# Exploring a nanobody interface on a PqqD family protein

The target was a PqqD family protein from an Anaerolineae bacterium, and the sequence used may represent just one domain of it.

Target sequence: MQATDTPRHSSQATHEMVGEEALVINLNSGSYYELNDTGARFWQLIDGQRTITDCARIIAADYEEVDIAEVEADLLELAAQFQAEGLIVI

Starting nanobody (VHH): EVQLVESGGGLVQPGGSLRLSCAASGYPVSKMEVGWYRQAPGKGREFVAAIDWDGSIKYADSVKGRFTISRDNSKNTVYLQMNSLRAEDTAVYYCAAVIGKRFGLTYWGQGTQVTVSS

The predicted pose of the binder on its target:
Amino acid sequence: MQATDTPRHSSQATHEMVGEEALVINLNSGSYYELNDTGARFWQLIDGQRTITDCARIIAADYEEVDIAEVEADLLELAAQFQAEGLIVI
Amino acid sequence: EVQLVESGGGLVQPGGSLRLSCAASGYPVSKMEVGWYRQAPGKGREFVAAIDWDGSIKYADSVKGRFTISRDNSKNTVYLQMNSLRAEDTAVYYCAAVIGKRFGLTYWGQGTQVTVSS
């Protein structure tokens, strides 16, 4: 997973918003995952066109006193987990 | 793929002990916050204990002094040692693991039944 990657949701993943949080389901495995409000925000920004860096800039703009580089590192880790769970594809 | 498998539940008499295990696969427990939660019939799910990635530990007041959470990184497993069990400890116990502090992604186990009855 690279900062210049443009992930998109897997056709086998679905989600439902619960307030500002999200429940994501892998339809192949039946596994489900909970995302907090910031994780759900990232999930909704994934569109196959935004890079991970793009997402980090958008999310960092939503929070005071946030280092964009730290947000990008956190999003790279989260995206790697989404990919490993079959929820996104590059 | 992360999976959490709880084990060690069962039937025990008041004053007895059980040790619950949460075996993780697909991600190192040393990089997770792992917690135990429980749900008794007719009640909501309540926090029991957690161990953070840096080893910091928290307990619910109702179990403090009786329950001990621990982590074995070499077995990728978190334990809950439950001593001096009481009837009110009867519940389904769930393991939950959180990856990421800012962008929390939570995985849940399927639960293990603990029944404290004479």

Numbering runs sequentially along each chain rather than following an antibody scheme. The site combined a strand, Y32 to L35, and the adjoining loop residue N36 with a helical surface that included T38, I59, V71, D74, L75, L78, Q81, F82 and E85. The nanobody engaged it mainly through CDR3.

All structures were computed, and every change in binding reflects how a structure predictor rated the interface, not an experiment. Each mutant was built on the running best and compared with it, and all substitutions were in the nanobody.

## F103→M

F103→M was predicted to destabilize the complex severely. In the starting design, this CDR3 phenylalanine nestled among the target's T38, G39, I59, V71, D74, L75 and L78. Methionine is also hydrophobic, but its flexible chain may have filled that pocket poorly. The mutant could not be placed reliably on the target, so its contacts were unknown.

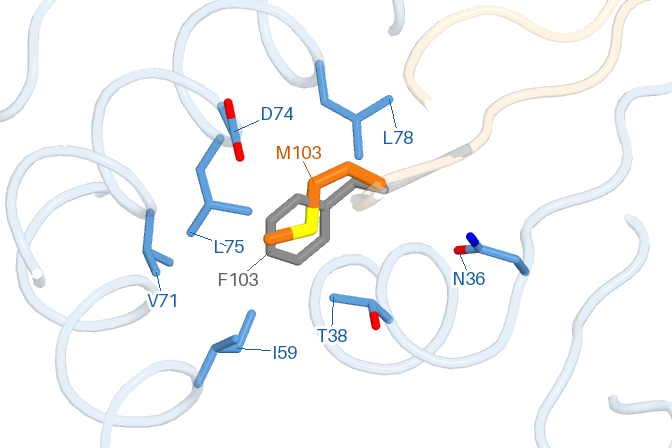
F103→M near target residues I59, V71, L75 and L78, with the old side chain in gray, the new one in orange and the target's residues in blue. The close-ups each come from a single predicted structure, whose polar contacts are dashed; some don't hold up in repeat predictions, and the text doesn't count them.

## I99→Q/L105→M

Together, I99→Q/L105→M were predicted to stabilize the complex greatly, and this mutant became the running best. Both CDR3 positions kept their partners: residue 99 lay against the target's Q81, and residue 105 against Y33, L35, L78 and F82. Elsewhere, the nanobody's Y107 gained a hydrogen bond to Q81 and its R102 touched V71, while its Y27 lost contact with Q81. Glutamine may suit a polar neighbor, and methionine may mold to a hydrophobic patch, but neither could be credited individually.

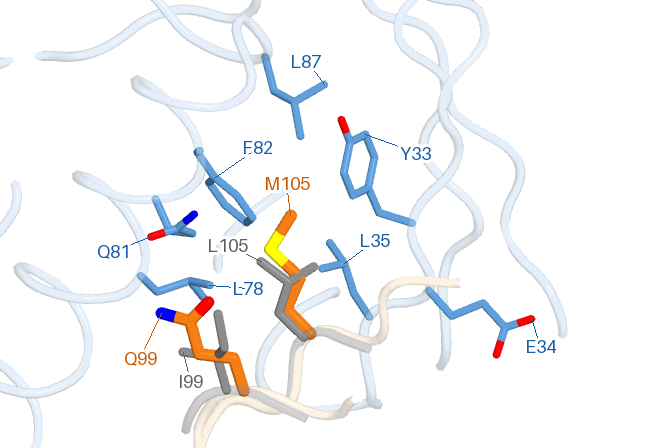
I99→Q/L105→M with the target's Y33, L35, L78, Q81 and F82.

## T106→I

A large predicted destabilization followed T106→I. The threonine had paired backbone to backbone with the target's strand at E34. Isoleucine could in principle do the same, so that contact did not explain the loss, and no dependable binding geometry emerged. Perhaps the bulkier, nonpolar side chain sat badly beside the glutamate.

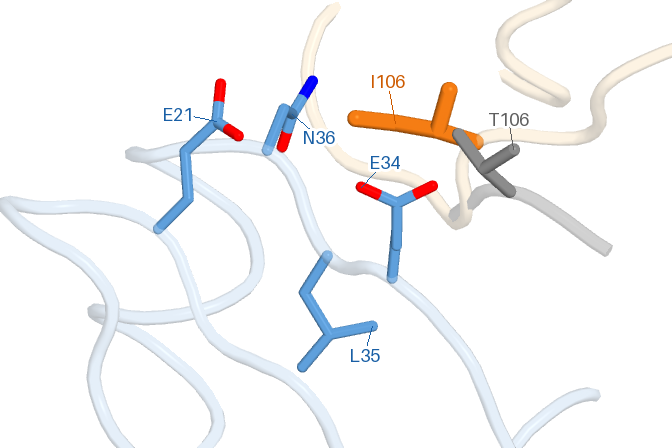
T106→I beside the target's E34, L35 and N36.

## F103→D

With F103→D, the complex was predicted to be far less stable, and the modelled placement was uncertain. Aspartate replaced a large ring with a small, charged group. Burying it among the target's I59, V71 and L75, close to the acidic D74, would probably be costly.

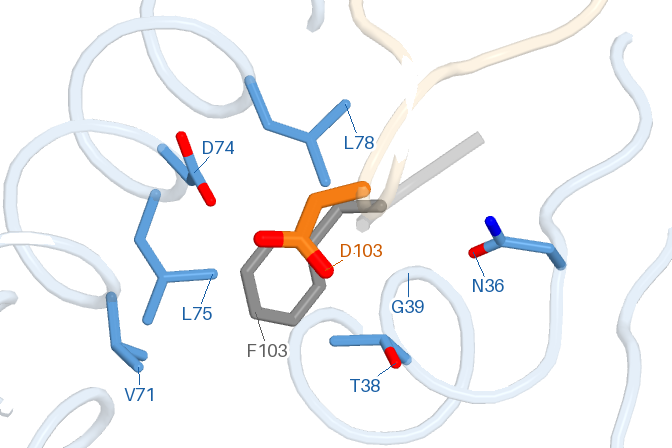
F103→D amid the target's V71, D74, L75 and L78.

## Q99→H/Y107→T

The pair Q99→H/Y107→T was predicted to destabilize the complex sharply. Q99 had rested on the target's Q81, while Y107 had hydrogen-bonded to Q81 and covered Y33 and E85. Threonine probably could not span that surface, but with two substitutions and no trustworthy pose, the cause remained open.

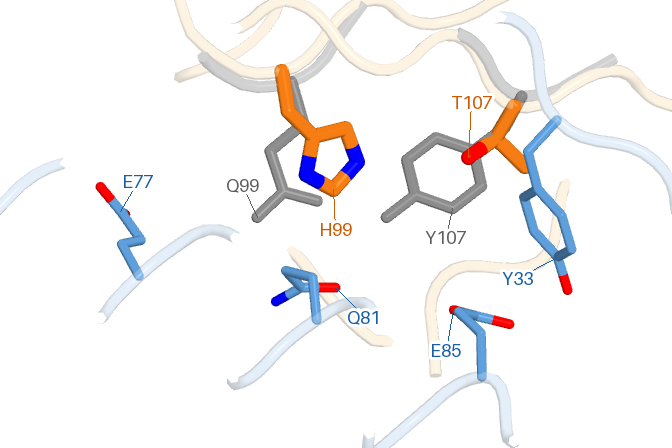
Q99→H/Y107→T near the target's Y33, Q81 and E85.

## G104→S

G104→S was predicted to stabilize the complex and joined the running best. Glycine had bonded to the target's N36 through its backbone alone. Serine preserved that bonding and added a hydrogen bond from its hydroxyl, a plausible source of the gain. The loop's other contacts shifted too: M105 reached the target's Q81, while R102 lost V71 and F103 lost G39 and L78.

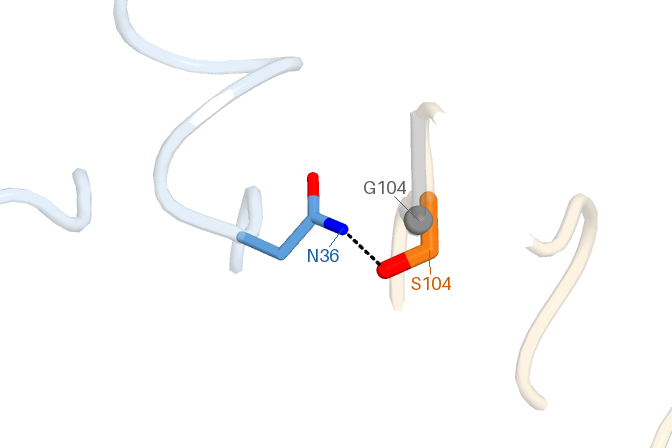
G104→S next to the target's N36.

## S56→E

Predicted stability was essentially unchanged by S56→E, which was not kept. Neither serine nor glutamate at this CDR2 position made a lasting contact with the target, so the new charge presumably had little to act on.

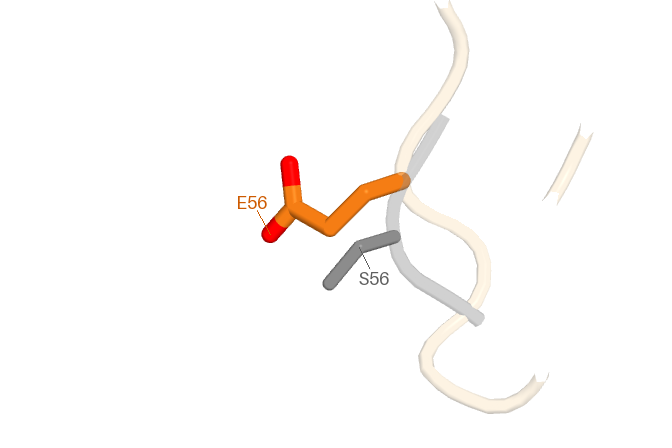
S56→E, with no target residue near enough to be drawn.

## M105→A

M105→A brought a steep predicted loss of stability. Methionine had reached across the target's Y33, L35, L78, Q81 and F82, whereas alanine only grazed E34 and L35. A lone methyl group evidently left the hydrophobic patch between strand and helix unfilled.

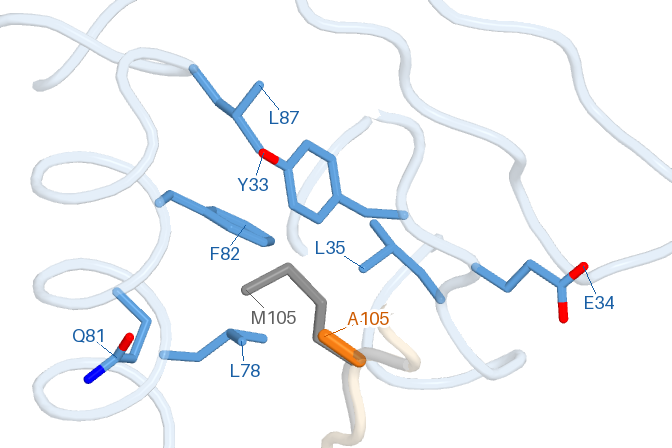
M105→A with the target's Y33, L35, L78 and F82.

## R102→Y/F103→K

The double substitution R102→Y/F103→K was predicted to destabilize the complex heavily, leaving no credible pose. R102 had formed salt bridges with the target's E70 and D74, along with backbone hydrogen bonds to N36 and T38. Tyrosine removed its charge, while lysine brought a charge to the hydrophobic pocket F103 had occupied. Either could have contributed.

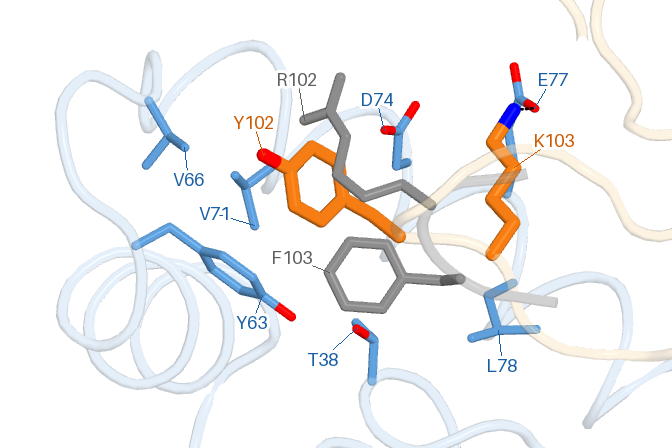
R102→Y/F103→K near the target's T38, V71, D74 and L78.

## F103→L/S104→K

F103→L/S104→K was predicted to destabilize the complex, so the running best stood. Leucine kept the target's T38 and L75, trading I59, V71 and D74 for G39, F42 and L78. Lysine retained the backbone bonding to N36 but merely leaned on that residue, without serine's side-chain hydrogen bond. The nanobody's R102 also lost its backbone bond to T38. This mutant alone could not separate the two effects.

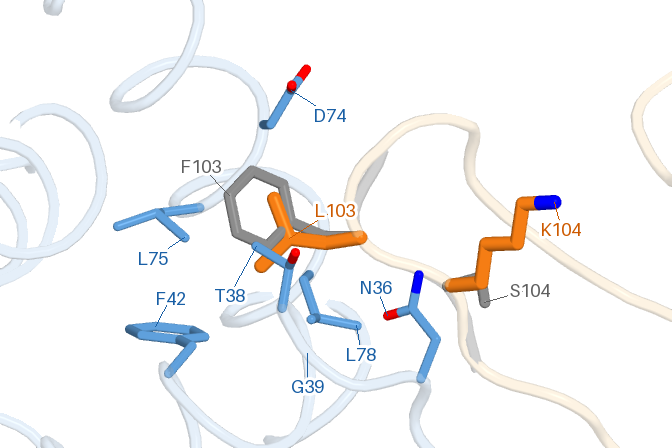
F103→L/S104→K with the target's N36, T38, F42, L75 and L78.

## Y107→D

The prediction for Y107→D was a much less stable complex. Aspartate still touched the target's Y33, but gave up tyrosine's hydrogen bond to Q81 and its packing against E85. It also put a negative charge near E85, probably adding repulsion to the lost coverage.

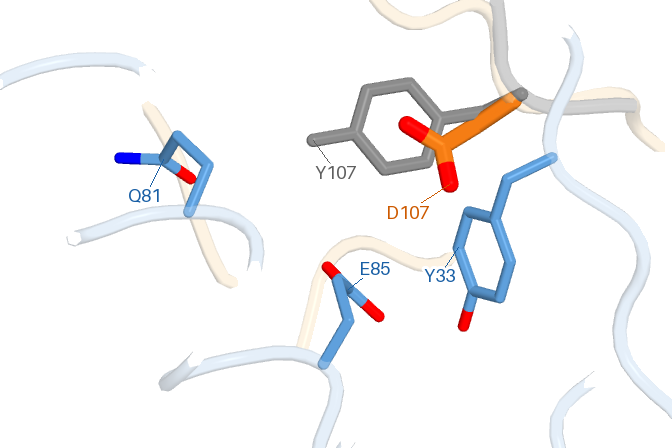
Y107→D facing the target's Y33, Q81 and E85.

## Y107→F

Y107→F was predicted to stabilize the complex and was carried forward. Phenylalanine stayed against the target's Y33 and E85, and packed on Q81 where tyrosine had hydrogen-bonded to it. The ring therefore seemed to be the useful part, with the hydroxyl dispensable.

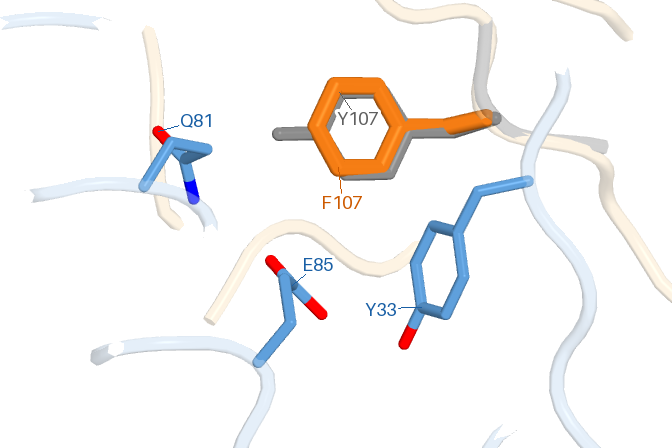
Y107→F alongside the target's Y33, Q81 and E85.

## F103→Y/T106→E

Combining F103→Y/T106→E was predicted to destabilize the complex substantially. Tyrosine retained most of phenylalanine's neighbors but lost the target's V71. Glutamate kept the backbone pairing with E34, yet pressed against that similarly charged residue. A hydroxyl in a hydrophobic pocket and charge repulsion were both plausible causes, and neither was tested alone.

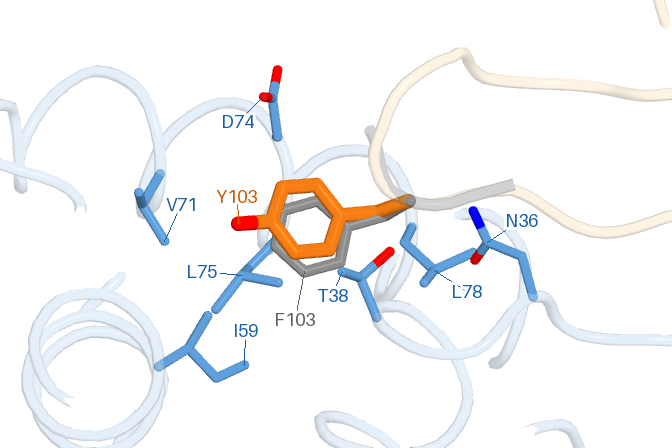
F103→Y among the target's T38, I59, V71, D74 and L75.

## F103→L

On its own, F103→L left predicted stability about the same, and phenylalanine was retained. Leucine again contacted the target's T38, G39, F42, L75 and L78, and the nanobody's R102 again lost its bond to T38. The new packing apparently made up for leaving I59, V71 and D74. This pointed to S104→K as the likelier cause of the earlier double mutant's loss, although the background now included F107.

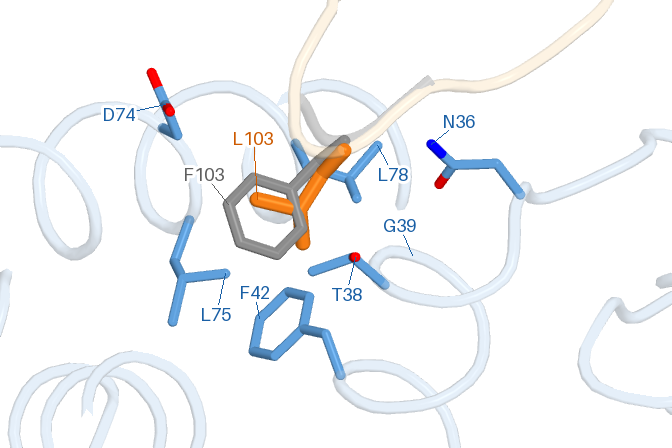
F103→L with the target's T38, G39, F42, L75 and L78.

## F107→V

For F107→V, the predicted destabilization was large. Valine touched only the target's Y33, losing Q81 and E85. The nanobody's M105 also lost L78, although its Y27 regained Q81. Since valine is nonpolar too, the result suggested that this position needed a ring's breadth and reach.

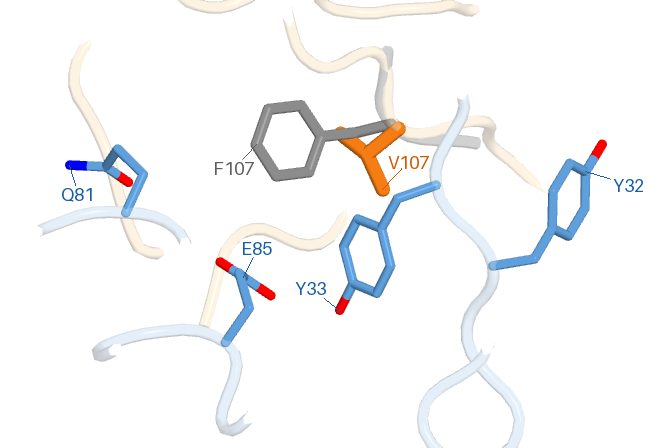
F107→V near the target's Y33, Q81 and E85.

## M105→I

M105→I was predicted neither to stabilize nor to destabilize the complex appreciably, so methionine stayed. Isoleucine lost the target's Q81 but held Y33, L35, L78 and F82. Unlike alanine, it seemed bulky enough to cover the patch.

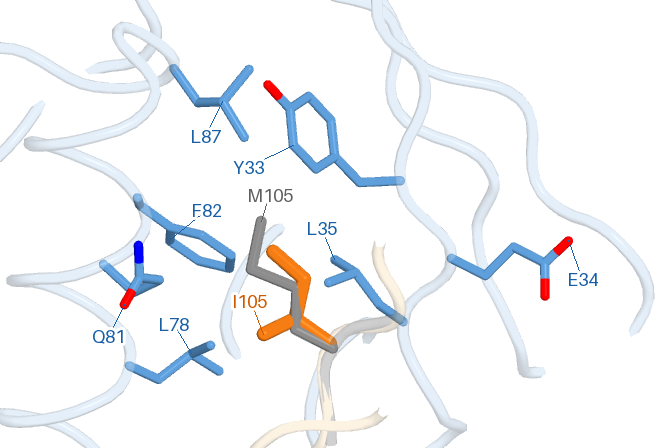
M105→I against the target's Y33, L35, L78 and F82.

## R102→K

Predicted stability barely moved with R102→K, and it was not adopted. Lysine kept the backbone hydrogen bonds to the target's N36 and T38 but lacked arginine's salt bridge with D74. That bridge appeared dispensable, at least while the positive charge remained.

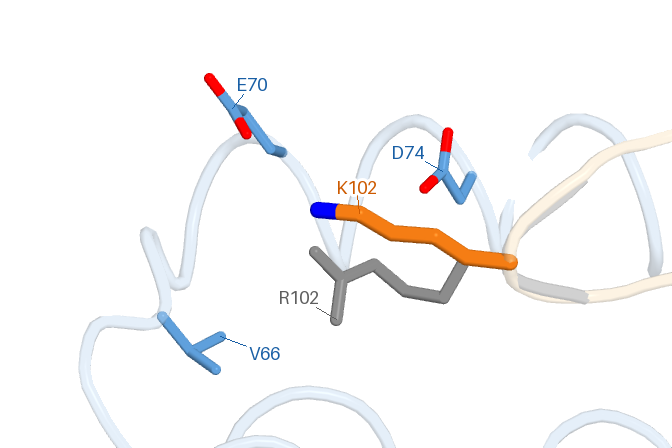
R102→K near the target's E70 and D74.

## The final design

The overall best carried I99→Q/G104→S/L105→M/Y107→F, all in CDR3. Its complex was predicted to be far more stable than the starting one, with a confidently modelled interface in which Q99 also hydrogen-bonded to the target's Q81. Among the unchanged framework contacts, the nanobody's W108 engaged Y32 and E34, and its N-terminus met E85.

Final sequence: EVQLVESGGGLVQPGGSLRLSCAASGYPVSKMEVGWYRQAPGKGREFVAAIDWDGSIKYADSVKGRFTISRDNSKNTVYLQMNSLRAEDTAVYYCAAVQGKRFSMTFWGQGTQVTVSS

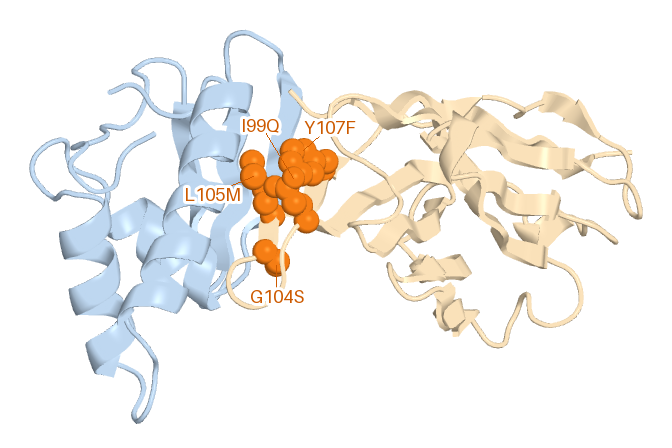
The whole final complex, with the target in pale blue, the nanobody in pale orange and the side chains that differ from the start as orange spheres.

## What this target wants from a binder

The predictions favored a CDR3 with three hydrophobic anchors. Position 103 suited phenylalanine or leucine in the pocket around the target's T38 and L75. Position 105 suited methionine or isoleucine against Y33, L35, L78 and F82. Position 107 called for an aromatic ring across Y33, Q81 and E85, preferably phenylalanine.

Around these anchors, the predictions favored backbone hydrogen bonds to the target's E34, N36 and T38, with small hydroxyl side chains: serine at 104 and threonine at 106. Arginine and lysine served about equally at 102. Glutamine at 99 was favorable in combination with methionine at 105, though never tested separately.

The predictions argued against methionine or aspartate at 103, isoleucine at 106, and shrinking the side chains at 105 or 107. Lysine at 104 was a probable liability, and every mutant that placed an acidic side chain near the target's E34, D74 or E85 was predicted to be much less stable.